# Side-chain chemistry at the interface of a minibinder and CutA

The starting design is a helical minibinder of 93 residues, modelled against the bacterial divalent-cation tolerance protein CutA. All structures and binding effects described here are computed rather than measured, and they may be mistaken.

Target sequence: MKRQGSGGTRTGQRRRAIVVLVTAASERQADRIGRALVKSELAACVNILPGARSIFRWEGKLSQEREVLLIVKSRADLFGRLAAEVKRLHSYQVPEVIAVPISHGTADYLAWIQKTTHK

Starting binder sequence: SEAERRDRRLQRQAQQAINKASDLKNFVQNNDLTAKEIAEGDARMNEIKKEFNKAKSKIKDPRAAKRLYKEYADVQDDVFDGLEEKAEAVARQ

Folding the sequences together gives this model.
């Protein structure tokens, strides 16, 4: 049984705004992913931040790569399709695609995310 | 050694996948494509990605793996750039 709430936010957990963090191998790849996500309305906005330094262990040794961070604003119910689109365009077989819920935002910006993404 | 020979075989397999991606890139760049052919090119690129990553994941030489991955990523980007250009051309017809 759904509880009544202002603006439907209690019943809209599926449509809750999220931030998705994606790491791309290059600026070309990041740009392509970002454009595809916005064009398909799977994301409202993608910020592309070059110059990320990724430090990880690979084959038993520390590795470092220069990568590009994408900060993606979208909805929780779109995450599966968003992740599939990122995977399709990414050069990695298992790309980094992780999300956190947006706990707070200005009302007009959160409404814009809902308006701008796939209905 | 046998381990070195196996690793070189894996590197050749990864290179073969890169070469297939390069062939796809050239086909996309040099031809007008239908919407169906664009979709087929996309699917083909993803098959090649699986082939590349399967071989690459087994390569022990970290410098070789990194070099091959950079080459692969560049070619994949070229393929998707070409597919996007051809899709835009189809939309303008």

The binder meets the target with its second and third helices. From the second, Asp42 forms a salt bridge with target Arg88, while Lys49 and Asn53 hydrogen-bond to the target backbone between Lys87 and Ser91. From the third, Tyr69, Tyr72 and Gln76 gather around target Ser91, and Phe80 rests against target Arg32 and Leu89. The binder's acidic Asp77, Asp78, Asp81 and Glu84 face a basic stretch of the target made of Arg28, Arg32, Arg35 and Lys39.

Each round mutates the parent sequence, meaning the best design up to that point, and is judged against it.

## 1. Ala65 to Gln and Phe80 to Arg

Both positions lie in the binder's third helix. Ala65 has no steady contact with the target, whereas Phe80 lies against target Arg32 and Leu89. The complex bearing both mutations is predicted to be far looser than that of the parent sequence, and they are discarded.

The variant cannot be placed reliably on the target. Arg80 would bring positive charge beside target Arg32, a plausible cause, although Gln65 may contribute.

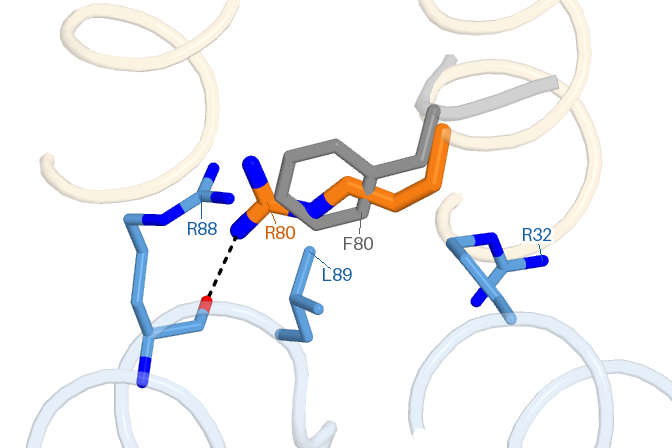
Phe80 to Arg near target Arg32, Arg88 and Leu89, with the old side chain gray, the new one orange and target residues blue. Here and below, any dashes link polar atoms that lie close in one sampled model; some don't hold up in repeat predictions, and the text doesn't count them.

## 2. Ile59 to Phe

Binder Ile59 sits in a loop and has no lasting target contact. In the Phe59 variant, the predicted hold on the target is essentially unchanged, so the parent sequence stands. The ring only grazes target Lys61, presumably too lightly to matter.

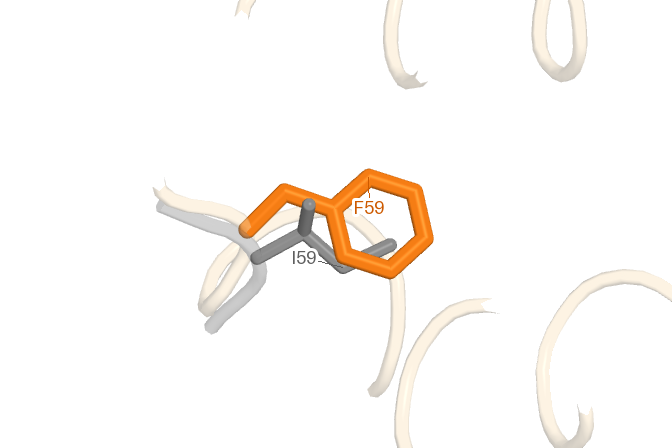
Ile59 to Phe, with no target residue near enough to be drawn.

## 3. Glu84 to Ala

Glu84, in the binder's third helix, forms salt bridges with target Arg35 and Lys39. The Ala84 variant shows a loss in predicted affinity and is set aside.

No dependable binding arrangement emerges. Alanine has neither charge nor reach, which suggests that pairing with these basic residues helps to seat the helix.

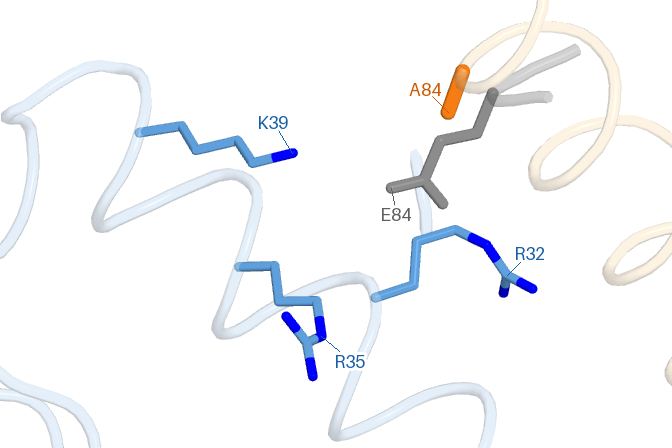
Glu84 to Ala beside target Arg32, Arg35 and Lys39.

## 4. Gln76 to Met

From the third helix, binder Gln76 hydrogen-bonds to the backbone of target Leu89 and His90 and leans on Ser91. Should methionine be adopted, the target is expected to be held more weakly, so glutamine stays.

The variant's position on the target is uncertain. Methionine is similar in length but lacks the amide, and would probably leave those backbone groups without a partner.

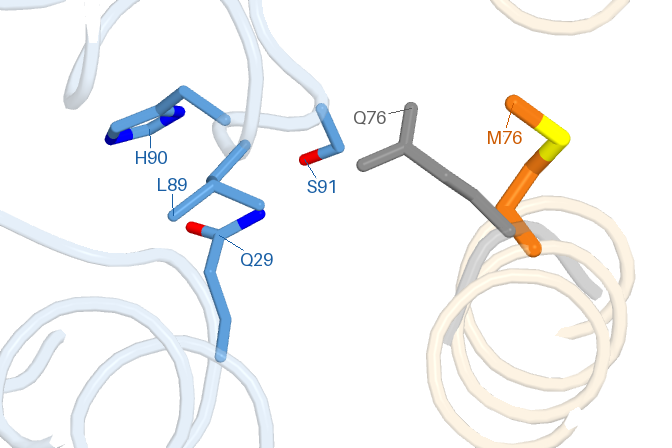
Gln76 to Met among target Gln29, Leu89, His90 and Ser91.

## 5. Lys56 to Met

Lys56, in the binder's second helix, makes no consistent contact with the target. Relative to the parent sequence, the Met56 variant is predicted to bind about the same, and it is not retained.

Methionine brushes target Trp58. Elsewhere, binder Lys60 gains a salt bridge with target Glu59, while binder Tyr69 loses its hydrogen bond and packing with target Ser91. These changes may offset each other.

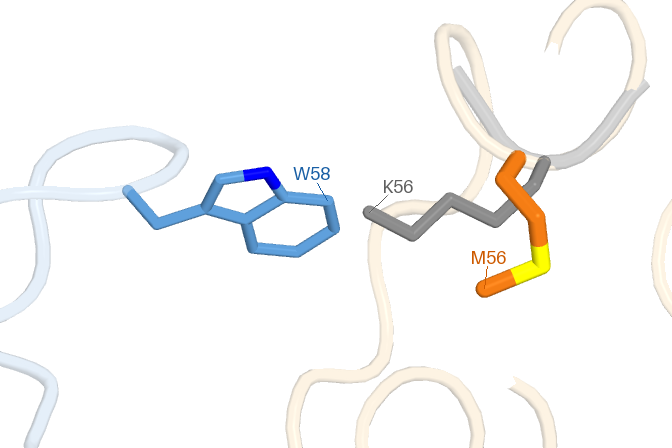
Lys56 to Met near target Trp58.

## 6. Asp81 to Thr

Binder Asp81, in the third helix, forms salt bridges with target Arg28 and Arg32. For threonine here, the model expects binding to hold roughly level, and the parent sequence is kept.

Thr81 hydrogen-bonds to target Arg32, while binder Asp77 loses its hydrogen bond to target Ser26. A neutral polar group seems sufficient, perhaps because neighbouring acids still supply negative charge.

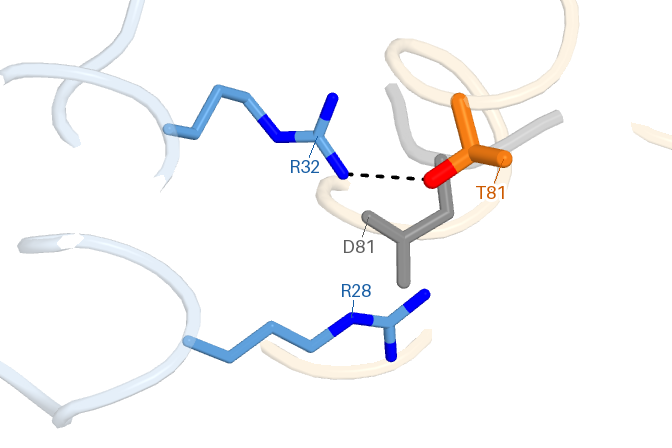
Asp81 to Thr facing target Arg28 and Arg32.

## 7. Glu84 to Phe

An aromatic ring replaces the binder carboxylate that pairs with target Arg35 and Lys39. The resulting complex is predicted to be much looser than with the parent sequence, and Glu84 remains.

The model settles on no trustworthy placement. Phenylalanine removes the charge, as alanine does, and its larger penalty may reflect the added difficulty of fitting a bulky nonpolar group among charged side chains.

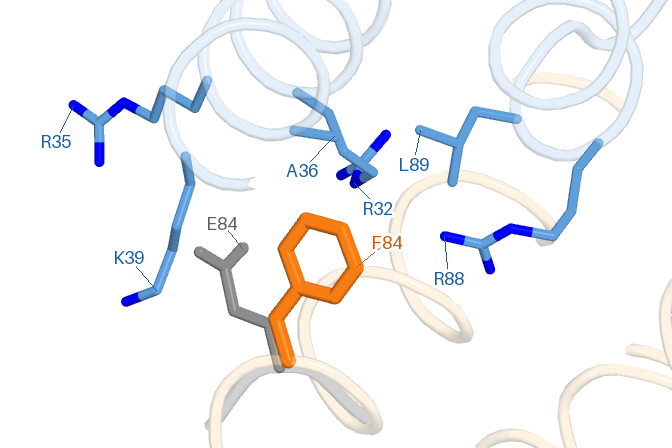
Glu84 to Phe with target Arg32, Arg35, Ala36, Lys39, Arg88 and Leu89.

## 8. Phe80 to His and Glu84 to Trp

These binder residues lie a helical turn apart, Phe80 against target Arg32 and Leu89, and Glu84 paired with target Arg35 and Lys39. In the double variant, the computed hold on the target is far weaker, and neither mutation is kept.

The binding geometry is unresolved. Losing the acid at 84 could be explanation enough, so the cost of the more polar ring at 80 is unknown.

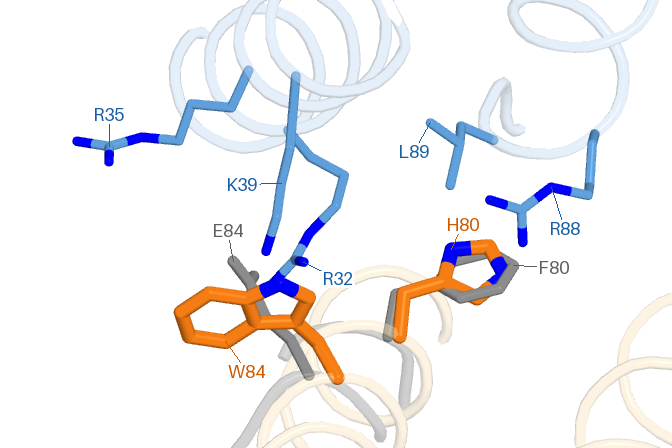
Phe80 to His and Glu84 to Trp near target Arg32, Arg35, Lys39, Arg88 and Leu89.

## 9. Phe80 to Val and Glu84 to Asp

Here the same binder side chains shrink, one staying hydrophobic and the other acidic. Assessed against the target, the variant shows a large loss in predicted affinity and is dropped.

It has no well-defined position in the complex. Valine may fall short of target Leu89, or aspartate of target Arg35 and Lys39, and both favor helices less than the residues they replace. These effects cannot be separated.

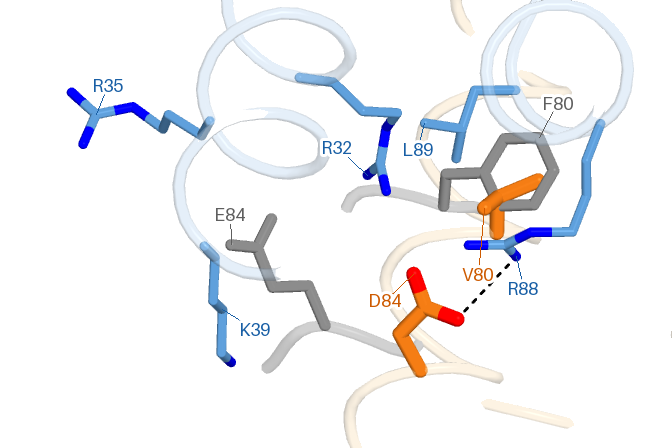
Phe80 to Val and Glu84 to Asp near target Arg32, Arg35, Lys39, Arg88 and Leu89.

## 10. Asn53 to His

Asn53, in the binder's second helix, hydrogen-bonds to the backbone of target Ser91 and touches Gln93. With histidine adopted, the target is expected to be held more tightly, and this variant becomes the parent sequence.

His53 preserves those contacts and also lies against target Tyr92, while binder Asp77 picks up contact with target Arg32. The imidazole probably suits this loop because it combines hydrogen bonding with a flat packing surface.

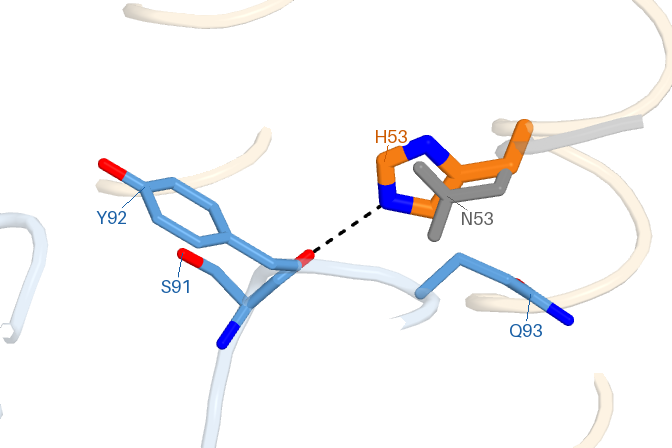
Asn53 to His beside target Ser91, Tyr92 and Gln93.

## 11. His53 to Leu and Phe80 to Trp

Binder His53 engages the target loop from Ser91 to Gln93, and binder Phe80 covers target Arg32 and Leu89. Relative to the parent sequence, the double mutant is predicted to bind far worse, so both residues stay.

No credible docking is obtained. Leucine cannot make the side-chain hydrogen bond, and tryptophan may be too large for its site, so either could be responsible.

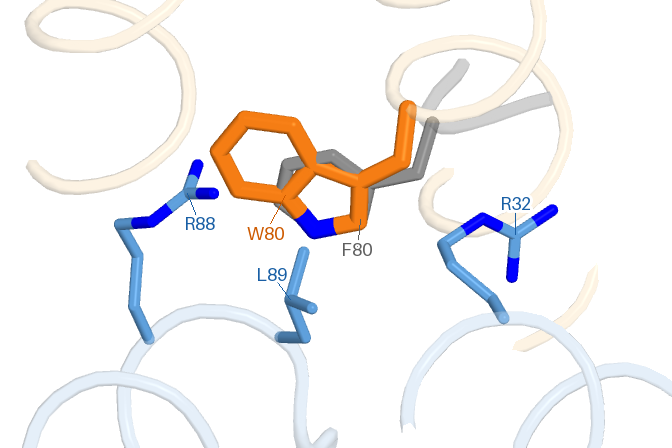
Phe80 to Trp near target Arg32, Arg88 and Leu89.

## 12. Asp74 to Phe

Asp74, in the binder's third helix, makes only glancing contact with target Arg28. For phenylalanine, the model expects binding to stay about level, and the mutation is not carried forward.

The ring likewise just skims Arg28, and binder Asp77 loses its packing against target Arg32. The side chain at 74 appears too peripheral to have much influence.

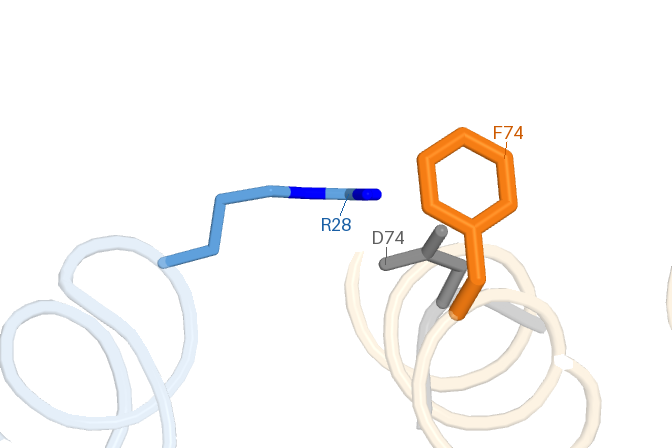
Asp74 to Phe near target Arg28.

## 13. His53 to Ser

Binder His53 bonds to the backbone of target Ser91 and rests against Tyr92 and Gln93. The complex bearing serine is predicted to be looser than that of the parent sequence, which keeps its histidine.

Ser53 retains only a faint touch on target Gln93, and binder Asp77 no longer lies against target Arg32. Polarity alone seems insufficient, since the side chain must also reach the loop.

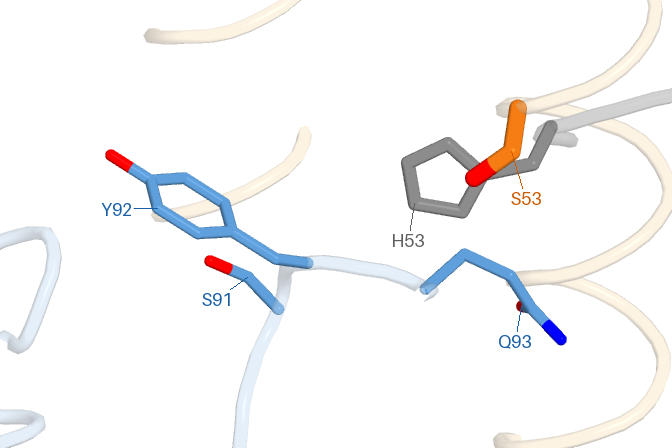
His53 to Ser opposite target Ser91, Tyr92 and Gln93.

## 14. Tyr69 to His

From the third helix, binder Tyr69 hydrogen-bonds to target Ser91 and sits against Ser91 and Tyr92. In the His69 variant, the predicted hold on the target is stronger, and it becomes the parent sequence.

Histidine keeps these contacts and adds a hydrogen bond to the Ser91 backbone. Binder Lys66 and Glu84 gain salt bridges with target Glu65 and Arg32, respectively, while binder Gln76 and Asp77 lose packing against target Ser91 and Arg32. The smaller ring may fit the loop more closely, although the benefit could be spread across the interface.

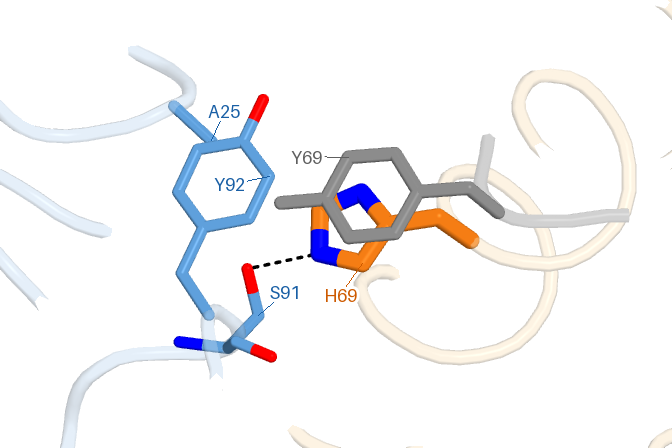
Tyr69 to His with target Ala25, Ser91 and Tyr92.

## 15. Asp78 to Leu

Asp78, in the binder's third helix, forms a salt bridge with target Arg28. The Leu78 variant registers a loss in computed affinity and is not kept.

Leucine hardly reaches the arginine. Binder Gln76 regains its packing against target Ser91, but this apparently does not make up for the missing charge pair.

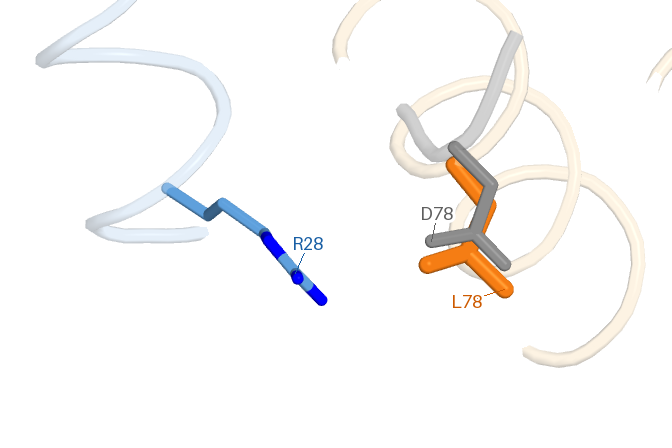
Asp78 to Leu facing target Arg28.

## 16. Ser57 to Trp

Binder Ser57, in the second helix, has no persistent target contact. Should tryptophan be adopted, the target is expected to be held about equally tightly, so the parent sequence is unchanged.

The indole makes only fleeting contact with target Glu59, and binder Gln76 again meets target Ser91. Extra bulk at this edge seems to find little to pack against.

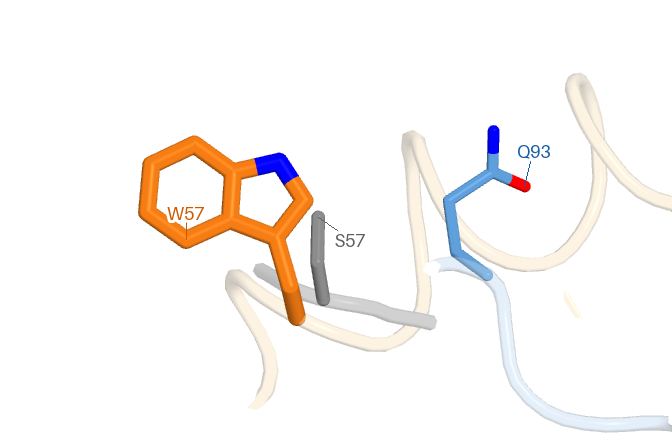
Ser57 to Trp near target Gln93.

## 17. Asp77 to Tyr and Asp81 to Lys

Both third-helix acids of the binder engage target Arg28 and Arg32. Asp77 makes backbone hydrogen bonds with them, lies against Arg28 and pairs with Arg32, while Asp81 forms salt bridges with both. Relative to the parent sequence, the variant is predicted to bind worse and is discarded.

Tyr77 rests against both arginines and Lys81 against Arg32, without salt bridges. Binder Gln76 loses its bond to target Leu89, and binder Phe80 its contact with target Arg32. Binder Lys49, Asp74 and Gln76 gain contacts with target Tyr92, Arg28 and Ser91, respectively. Since threonine is tolerated at 81, the likely causes are the new positive charge, the loss of Asp77, or both.

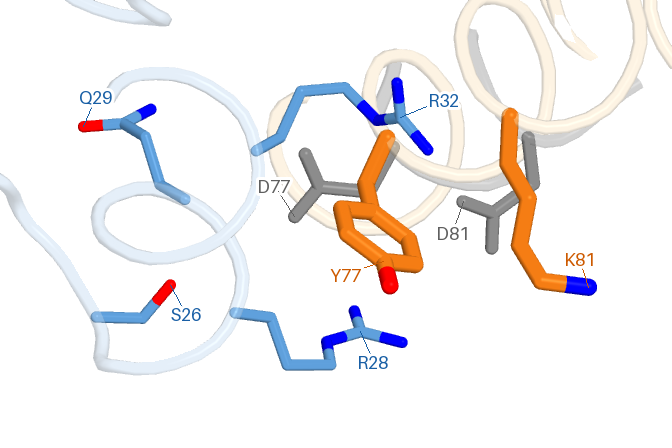
Asp77 to Tyr and Asp81 to Lys with target Ser26, Arg28, Gln29 and Arg32.

## 18. Asn46 to Gln and Asp77 to Glu

Each mutation lengthens a binder side chain by a methylene group. Asn46, in the second helix, has no steady target contact, whereas Asp77 engages target Arg28 and Arg32. For this pair, the model expects binding to rise, and both enter the parent sequence.

Gln46 reaches target Arg88, lying against it and hydrogen-bonding to its backbone. Glu77 gives up the backbone hydrogen bonds but keeps the Arg32 salt bridge and the Arg28 packing, and extends to target Gln29. Binder Asp74 gains a backbone hydrogen bond with target Arg28, and binder Gln76 returns to target Ser91. Added reach plausibly helps, but neither mutation can be credited alone.

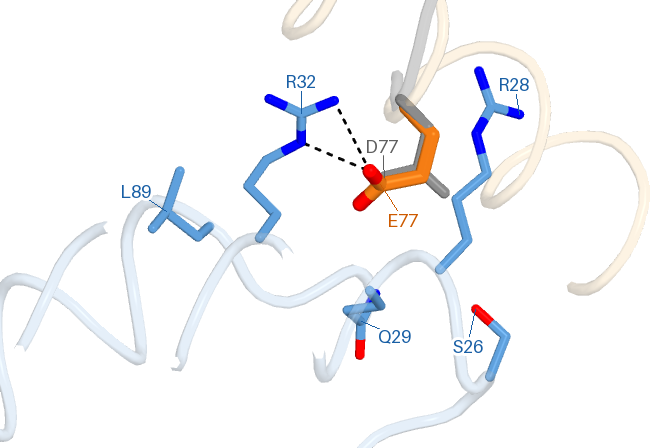
Asp77 to Glu among target Ser26, Arg28, Gln29, Arg32 and Leu89.

## 19. Asp42 to Glu and Phe80 to Leu

Binder Asp42, in the second helix, lies against target Arg88 and forms a salt bridge with it, while binder Phe80 spans target Arg32 and Leu89. The complex bearing both mutations is predicted to be far looser than that of the parent sequence, and neither is retained.

Glu42 keeps the salt bridge without the packing, Leu80 touches Arg32 but not Leu89, and binder Lys49 loses a hydrogen bond to the target Arg88 backbone. The fit around Arg88 and Leu89 seems to suffer, through either mutation or both.

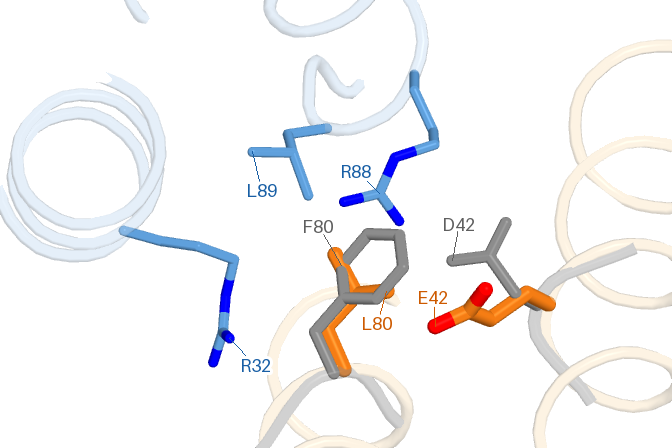
Phe80 to Leu and Asp42 to Glu near target Arg32, Arg88 and Leu89.

## The resulting design and what CutA favors

The best design comes from round 18 and carries Asn46 to Gln, Asn53 to His, Tyr69 to His and Asp77 to Glu. It is predicted to bind far better than the starting design, and its interface is modelled with confidence.

Final binder sequence: SEAERRDRRLQRQAQQAINKASDLKNFVQNNDLTAKEIAEGDARMQEIKKEFHKAKSKIKDPRAAKRLHKEYADVQEDVFDGLEEKAEAVARQ

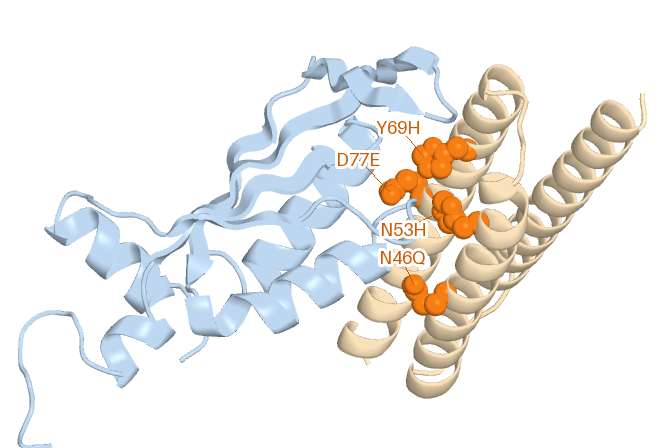
The whole final complex, with the target pale blue, the binder pale orange and side chains that differ from the start as orange spheres.

Along target Lys87 to Gln93, the predictions favor polar side chains long enough to hydrogen-bond to the backbone. Binder Gln46, Lys49 and Gln76 do this, and histidines at 53 and 69 combine hydrogen bonding with ring packing against the loop. Binder Asp42 pairs with target Arg88, and binder Tyr72 rests against target Ser91. A short residue at 53 or a nonpolar one at 76 is disfavored.

Opposite target Arg28, Arg32 and Arg35, the predictions favor acids at binder positions 77, 78 and 84, with glutamate at 77 and 84 in the best design. Position 81 tolerates threonine, but nonpolar replacements at 78 or 84 and added positive charge along this face are best avoided. Phenylalanine is the safest choice at 80, spanning target Arg32 and Leu89. Every variant replacing it is predicted to bind far worse, though each also carries another mutation. Hydrophobic substitutions at the peripheral binder positions 56, 57, 59 and 74 bring no predicted benefit.